# Designing a minibinder for the protein component of ribonuclease P

The target was the ribonuclease P protein component from Rhodospirillaceae.

Target sequence: MGSCPSAPPENAPRRDGESQQDDPGHPLSPGPLSGTESQGPSPGSHKDRSALAVGRLKQRADFLRVAGKRCKWAAPGLVLQAAVQPAPRAGRHPALPLPPPIRVGFTTSKKVGNAVERNRARRRLRAAVDLVIATEAKGGHDYVVIGRAATLGRPFDLLVADLRAALKRLGMRR

Starting binder: PEEGYSEEEYERAWRAFYDILFDLFVGEYIDEEFNERMKRRVLRELRRRLRARGVSERMVEYMLRYARNMLRGWIPQ

Computed backbone of the complex, before any changes:
Amino acid sequence: MGSCPSAPPENAPRRDGESQQDDPGHPLSPGPLSGTESQGPSPGSHKDRSALAVGRLKQRADFLRVAGKRCKWAAPGLVLQAAVQPAPRAGRHPALPLPPPIRVGFTTSKKVGNAVERNRARRRLRAAVDLVIATEAKGGHDYVVIGRAATLGRPFDLLVADLRAALKRLGMRR
Amino acid sequence: PEEGYSEEEYERAWRAFYDILFDLFVGEYIDEEFNERMKRRVLRELRRRLRARGVSERMVEYMLRYARNMLRGWIPQ
């Protein structure tokens, strides 16, 4: 499967090793926001109110850290990787802003093409992320969205569906 | 920090380390299942490229041990 191992040892599977869940925030990372505006299922008015802040993942070390968690799913138009965010550093100054609860990094396989093509793929993936991640992805996590050869030619609505499906397969949907 | 390195040299060496690993990963392995053969190849290339950038042998050996441990976690058991 491509499911994220979400730190099964600390996952609800307990010591029995049930592995269906993430780390501390896996299937239940609805914590801080789960009780917000969710009572009124008015379709058009509640999505914005459950949005989490989304930042960018830019450091190469962070991309490698996320890859090393081996929590990924390959959809036809993209690959999604996920990892629990690292704990704040000891000695972090209290006046500094906390990192956003979601960070997203973008990269592409070299098989996508030249630099222009890779940049276009990243723009398409970013647009899909902008529609989905803030309201539908589990907080407390970093995500990497990876362009594949098919990213450029795949209809955009299918890229969005790919992203949603990948979030579900990794246990990262809210 | 490493004894005998300025903070600036130390940071530059580690930046090179991550740049090289990222480039190898993006170019070869980003959408494949990582395995022992790939790990050996990555470590061989990492050594070569760190040396080419003038990283001292002592630091190269340290970085290779660090990378070996990191990459072990990338391979399914």

Every structure and outcome here reflects how a computer model saw the interface, and none came from a laboratory measurement.

## The first helix and the loop beyond it

We began by changing the binder's tyrosine 18 to leucine and isoleucine 30 to leucine. Tyr18, in the first helix, had rested on the target's Ala61 and Leu64, and Ile30, in a loop, on its Ser109 and Ile146. Predicted affinity fell sharply, so the starting design remained our template, the best design so far and the basis for the next step. The variant could not be placed reliably on the target. Both swaps kept hydrophobic character, which suggested that shape mattered in at least one of these places.

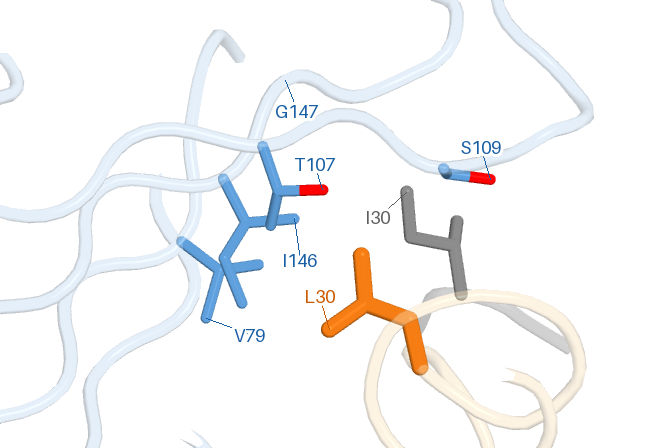
Isoleucine 30 to leucine, with the old side chain gray, the new one orange and target residues, including Ser109 and Ile146, blue. The close-ups each come from a single predicted structure, whose polar contacts are dashed; a bond that most other predictions lack is treated as absent in the text.

Next came aspartate 23 to glutamate, at a first-helix position that had formed a salt bridge with the target's Lys110. Computed binding held about level, and the template stayed. The binder shifted, and Glu23 found no lasting partner, so the bridge appeared dispensable.

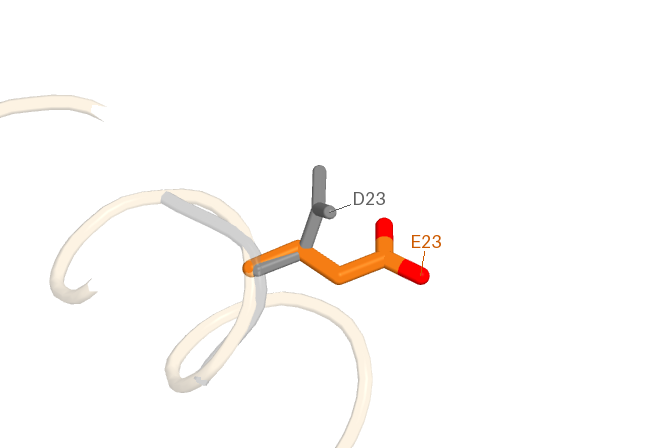
Aspartate 23 to glutamate, with no target residue near enough to draw.

Then we took isoleucine 30 to methionine, revisiting the loop's contact with the target's Ser109 and Ile146. Computed binding went down. Met30 kept Ile146 but lost Ser109, perhaps because a flexible, unbranched chain filled the space less snugly.

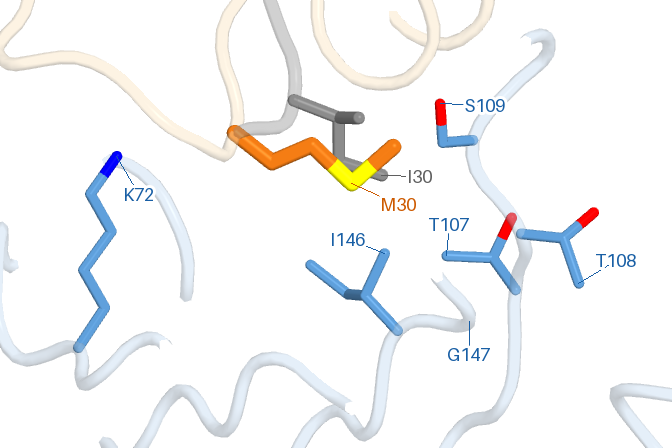
Isoleucine 30 to methionine, near target Ser109 and Ile146.

At the end of the first helix, we changed valine 26 to serine and glycine 27 to tryptophan. Val26 had grazed the target's Thr107, Thr108 and Ser109, and Gly27 its Lys110. With this pair, predicted affinity fell. Ser26 brushed Thr108 through Lys110, Trp27 made no consistent contact, and the binder's Asp23 lost its bridge. Either the smaller, polar serine or the bulky ring could have been responsible.

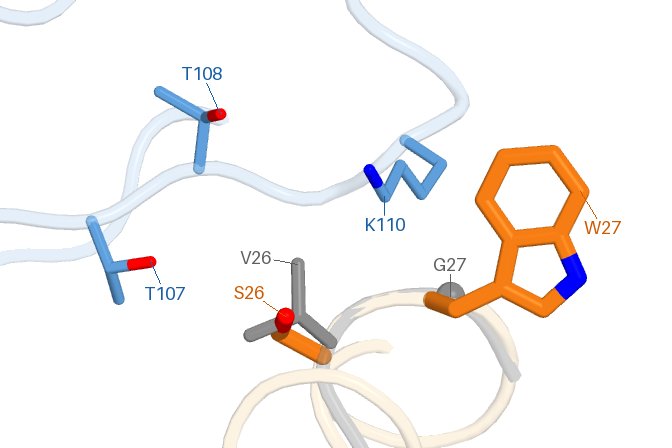
Valine 26 to serine and glycine 27 to tryptophan, beside target Thr107, Thr108 and Lys110.

## The binder's tails and the helices between them

In the binder's C-terminal tail, we swapped isoleucine 75 to valine and proline 76 to leucine. Both had lain lightly against the target's Arg70. Down went computed binding. Neither replacement held on to the target, although in the shifted pose the binder's Asp19 packed against Arg60 and its Glu32 paired with Lys111. Proline restricts the backbone, so the tail may have loosened, but the swaps were not tested separately.

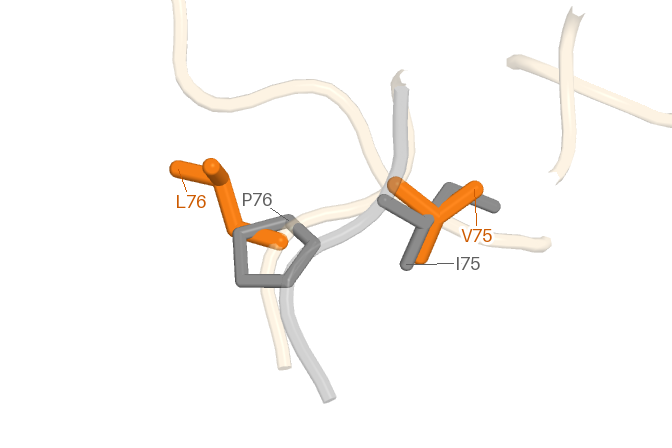
Isoleucine 75 to valine and proline 76 to leucine, with no target residue within drawing range.

The following step was glycine 27 to tyrosine, where the glycine had just reached the target's Lys110. The fall in predicted affinity was large, and no dependable bound arrangement emerged. Glycine takes little room and allows unusual backbone angles, and the end of this helix may have needed either property.

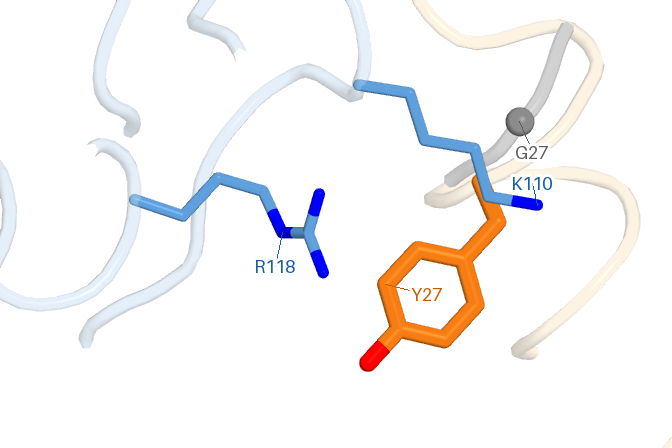
Glycine 27 to tyrosine, overlaid on the template's pose near target Lys110 and Arg118.

We then changed phenylalanine 22 to methionine and tryptophan 74 to isoleucine. Phe22 had packed against the target's Arg60 and Phe63, while Trp74, in the third helix, had covered its Leu64 and Gly68. Computed binding went down steeply, and the binder's position became uncertain. Broad aromatic faces suit an exposed helix surface like this one, and losing either or both plausibly cost the binder its footing.

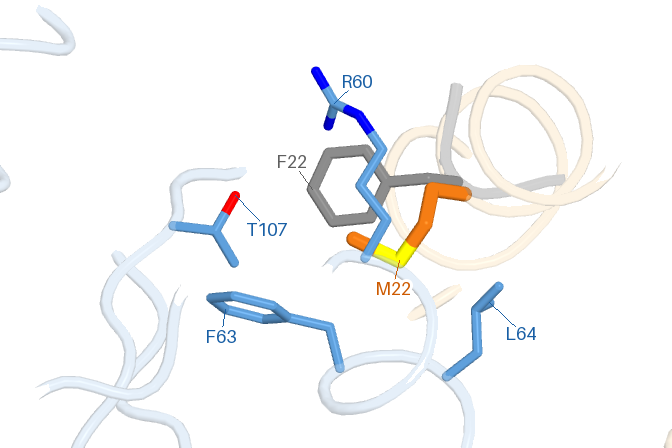
Phenylalanine 22 to methionine, overlaid on the template's pose by target Arg60, Phe63 and Leu64.

The next swaps were glutamate 2 to leucine, in the N-terminal tail, and asparagine 69 to arginine, in the third helix. Neither original residue had touched the target consistently. Predicted affinity rose, and this variant became the template. The new side chains also stayed clear of the target, but the pose moved, bringing the binder's Pro76 against Arg70 and breaking its Asp23 bridge to Lys110. The contacts offered no clear explanation for the gain.

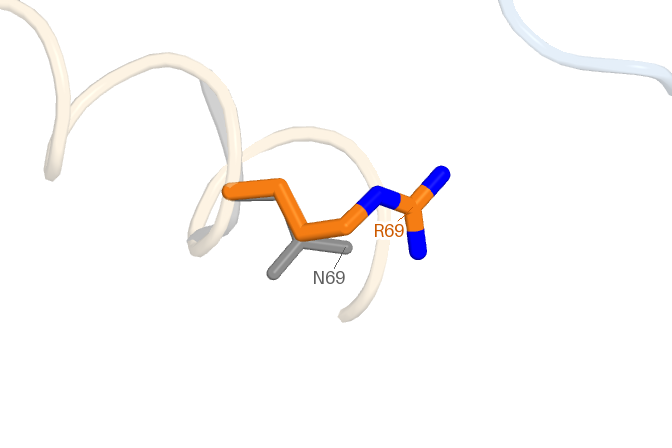
Asparagine 69 to arginine, with no target residue close enough to show.

## The aromatic face and the neighbouring loop

With Leu2 and Arg69 in place, we changed tyrosine 18 to aspartate and valine 26 to leucine. The tyrosine had sat on the target's Ala61 and Leu64, and the valine had skimmed its Thr107. This time computed binding went down. Asp18 touched Ala61 and His26 and hydrogen-bonded to the histidine, but no longer reached Leu64. The binder's Leu26 packed against Thr107, while its Pro76 left Arg70. A short, charged side chain may have been a poor substitute for the ring, though the leucine could also have contributed.

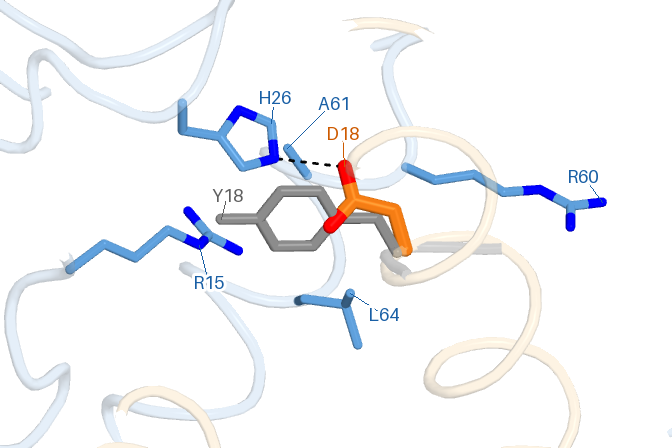
Tyrosine 18 to aspartate, among target His26, Arg60, Ala61 and Leu64.

Another step combined phenylalanine 22 to tyrosine with tryptophan 74 to methionine. In this template, Phe22 lay against the target's Arg60, Phe63 and Thr107, and Trp74 against its Leu64 and Gly68. Predicted affinity fell a long way, leaving no trustworthy pose to inspect. Removing the large indole seemed more drastic than adding a hydroxyl, but this pair could not settle which mattered.

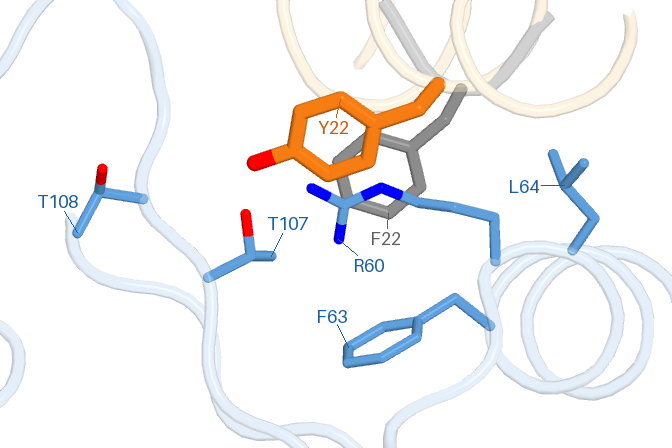
Phenylalanine 22 to tyrosine, overlaid on the template's pose near target Arg60, Phe63 and Thr107.

In the loop after the first helix, we swapped aspartate 31 to glutamate. The aspartate had formed a salt bridge with the target's Arg148. Computed binding went up, and we carried Glu31 forward. It kept the bridge and also packed against Ser109. As the pose adjusted, the binder's Ile30 met Ser109 too, and its Tyr18 reached Leu28. The extra methylene probably let the charges stay paired while the binder settled more comfortably.

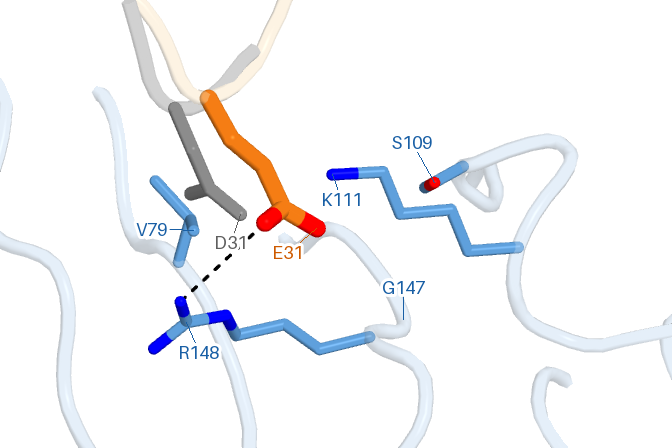
Aspartate 31 to glutamate, near target Ser109, Lys111 and Arg148.

On that template, we changed aspartate 19 to alanine and methionine 70 to phenylalanine. Asp19 had been salt-bridged to the target's Arg60, whereas Met70, in the third helix, had no regular partner. The result was a large fall in predicted affinity. Ala19 still touched Arg60 but could not pair with its charge, and Phe70 reached Leu64. The binder shifted, its Tyr18 left His26 and Leu28, and its Glu32 lost a backbone hydrogen bond to Lys72. The missing charge, the added bulk or both may have unseated it.

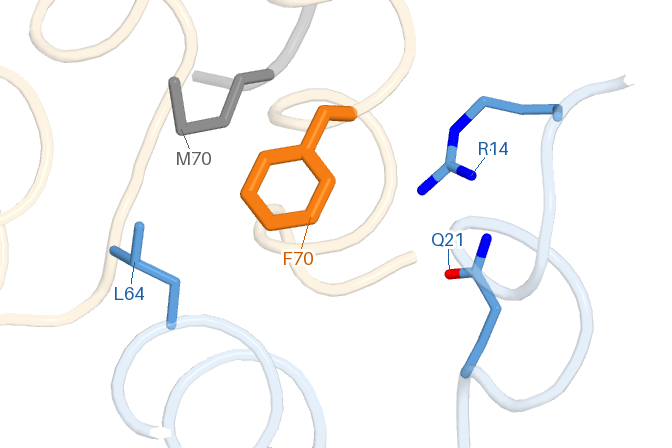
Methionine 70 to phenylalanine, with target Arg14, Gln21 and Leu64.

Then came phenylalanine 22 to tyrosine together with phenylalanine 25 to tyrosine. These first-helix rings had rested on the target's Arg60 and Phe63, and on its Ala67, respectively. Up went computed binding, giving us a new template. Both rings kept their partners, with Tyr22 adding a hydrogen bond to Thr107, and Tyr25 adding one to Gln81 and packing against Leu64. The binder's Glu32 lost its backbone bond to Lys72.

The hydroxyls apparently reached polar strand residues without sacrificing packing on the helix, although neither swap could take sole credit. Tyr22 was tolerated here, which cast suspicion on Met74 in the earlier pairing.

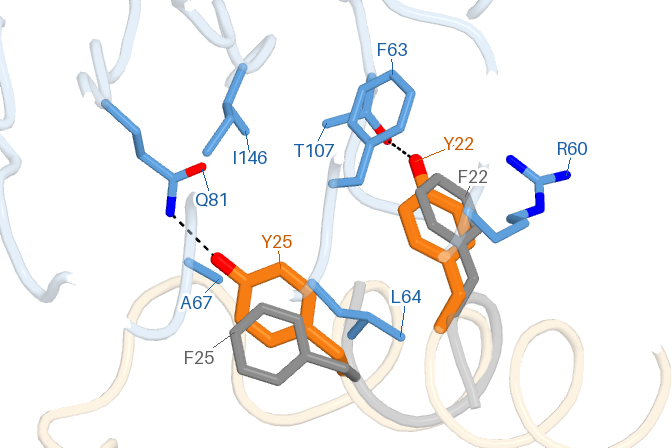
Phenylalanines 22 and 25 to tyrosine, near target Phe63, Leu64, Ala67, Gln81 and Thr107.

Keeping both new tyrosines, we changed tyrosine 18 to aspartate and tryptophan 74 to methionine. Tyr18 now spanned the target's His26, Leu28, Ala61 and Leu64, with a hydrogen bond to His26, and Trp74 still covered Leu64 and Gly68. Predicted affinity fell. In the altered pose, Asp18 lay against Arg60, Ala61 and Leu64, Met74 lay against Ala67 and Gly68, and the binder's Tyr25 left Leu64. Its Glu28 gained a salt bridge to Lys110, Ile30 a backbone hydrogen bond to Lys72, and Glu31 packing against Arg148. These additions seemingly could not repay the lost aromatic surface.

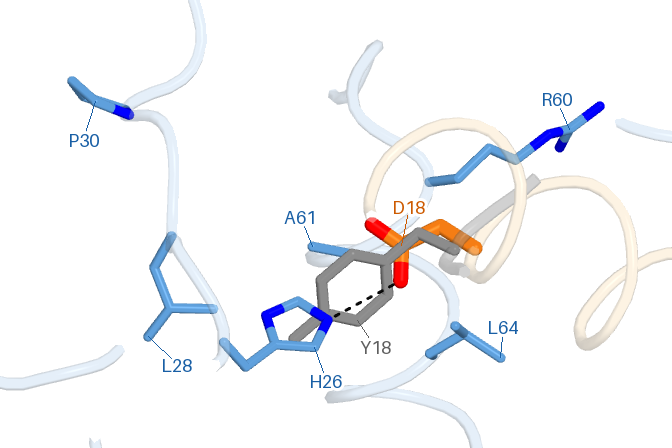
Tyrosine 18 to aspartate, beside target His26, Leu28, Arg60, Ala61 and Leu64.

## Where the first helix meets the target's strand

We next swapped arginine 15 to asparagine and valine 26 to leucine. Arg15, in the first helix, had brushed the target's Leu28, and Val26 had grazed the stretch from Thr107 to Lys110. Computed binding went down heavily. Asn15 lost touch with the target, while Leu26 pressed against Thr107. Such modest contact changes did not account for so large a drop, though asparagine's low helix propensity may have played a part.

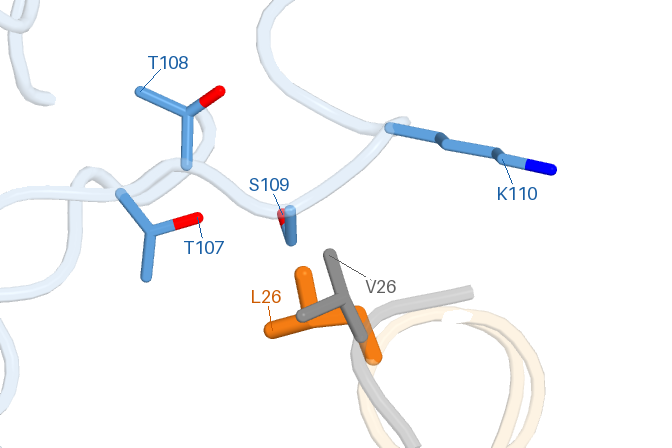
Valine 26 to leucine, alongside target Thr107 through Lys110.

We also tried glycine 27 to leucine, where the glycine now had no persistent target contact. Predicted affinity fell sharply. Leu27 skimmed the target's Thr107 through Lys110 and the binder's Glu28 bridged to Lys110, but its Tyr25 lost the hydrogen bond to Gln81. As with the aromatic replacements, a side chain here may have disturbed the local backbone or the helix's seating.

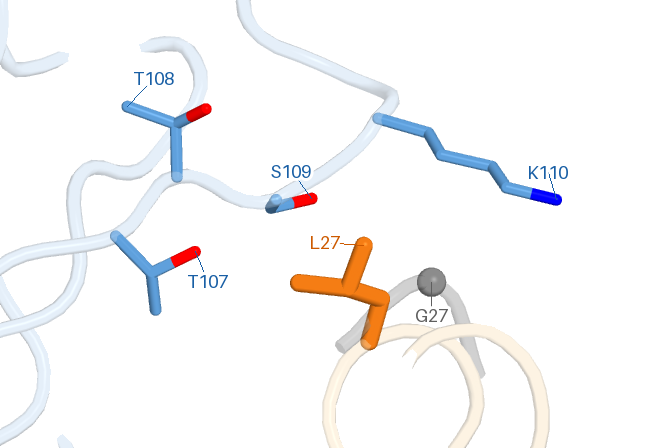
Glycine 27 to leucine, next to target Thr107 through Lys110.

Then we changed proline 1 to asparagine and valine 26 to alanine. The N-terminal proline had lightly touched the target's Pro24 and Gly25, and the valine its Thr107 through Lys110. Here computed binding went down by a wide margin. Asn1 had no stable partner, Ala26 no longer reached Thr107, and the shifted pose took the binder's Tyr25 off Leu64. Valine may have served as a well-sized spacer, but it was never replaced alone.

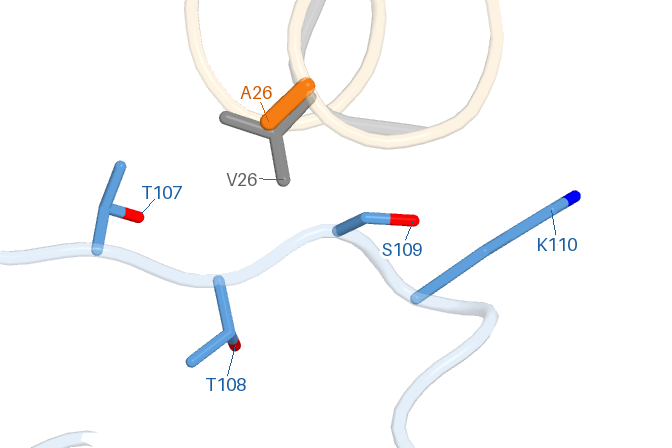
Valine 26 to alanine, facing target Thr107 through Lys110.

## The whole interface

The best design was the template carrying Leu2, Tyr22, Tyr25, Glu31 and Arg69. Its predicted affinity had risen far above that of the starting binder, and its interface was modelled with confidence.

Its sequence was: PLEGYSEEEYERAWRAFYDILYDLYVGEYIEEEFNERMKRRVLRELRRRLRARGVSERMVEYMLRYARRMLRGWIPQ

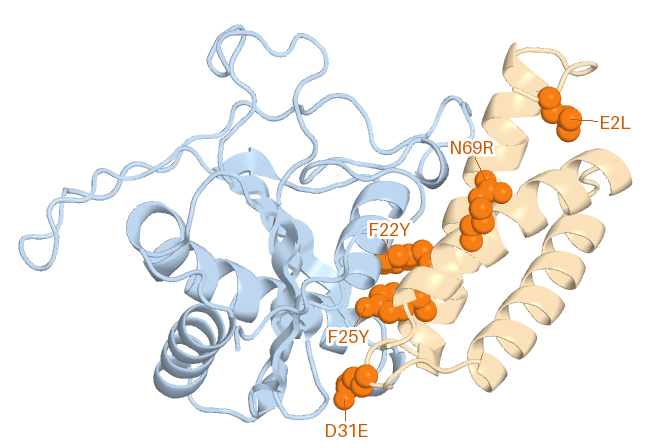
The whole complex, with the target pale blue, the binder pale orange and the side chains changed from the start as orange spheres.

What did this target want? The predictions favored broad hydrophobic coverage of its helix from Arg60 to Gly68, supplied by the binder's Tyr18, Leu21, Tyr22, Tyr25 and Trp74. Tyrosine suited positions 18, 22 and 25, where it could both pack and hydrogen-bond, to the target's His26, Thr107 and Gln81, respectively.

Around that patch, the favored design had acidic side chains facing the target's arginines, Asp19 for Arg60 and the longer Glu31 for Arg148. It also placed the branched Ile30 on the target's Ile146 and the backbone of Gly73 against its Arg70. The binder's Glu11, Trp14 and Tyr66 met the target's loop from Pro24 to Leu28, though these positions were never varied.

The predictions argued against larger residues at Gly27 and methionine at position 30. More tentatively, since the swaps came in pairs, they argued against replacing Val26, neutralizing Asp19 or removing the rings at 18, 22 and 74. They gave little reason to pursue a salt bridge to the target's Lys110, and favored polar contacts that left the aromatic packing intact.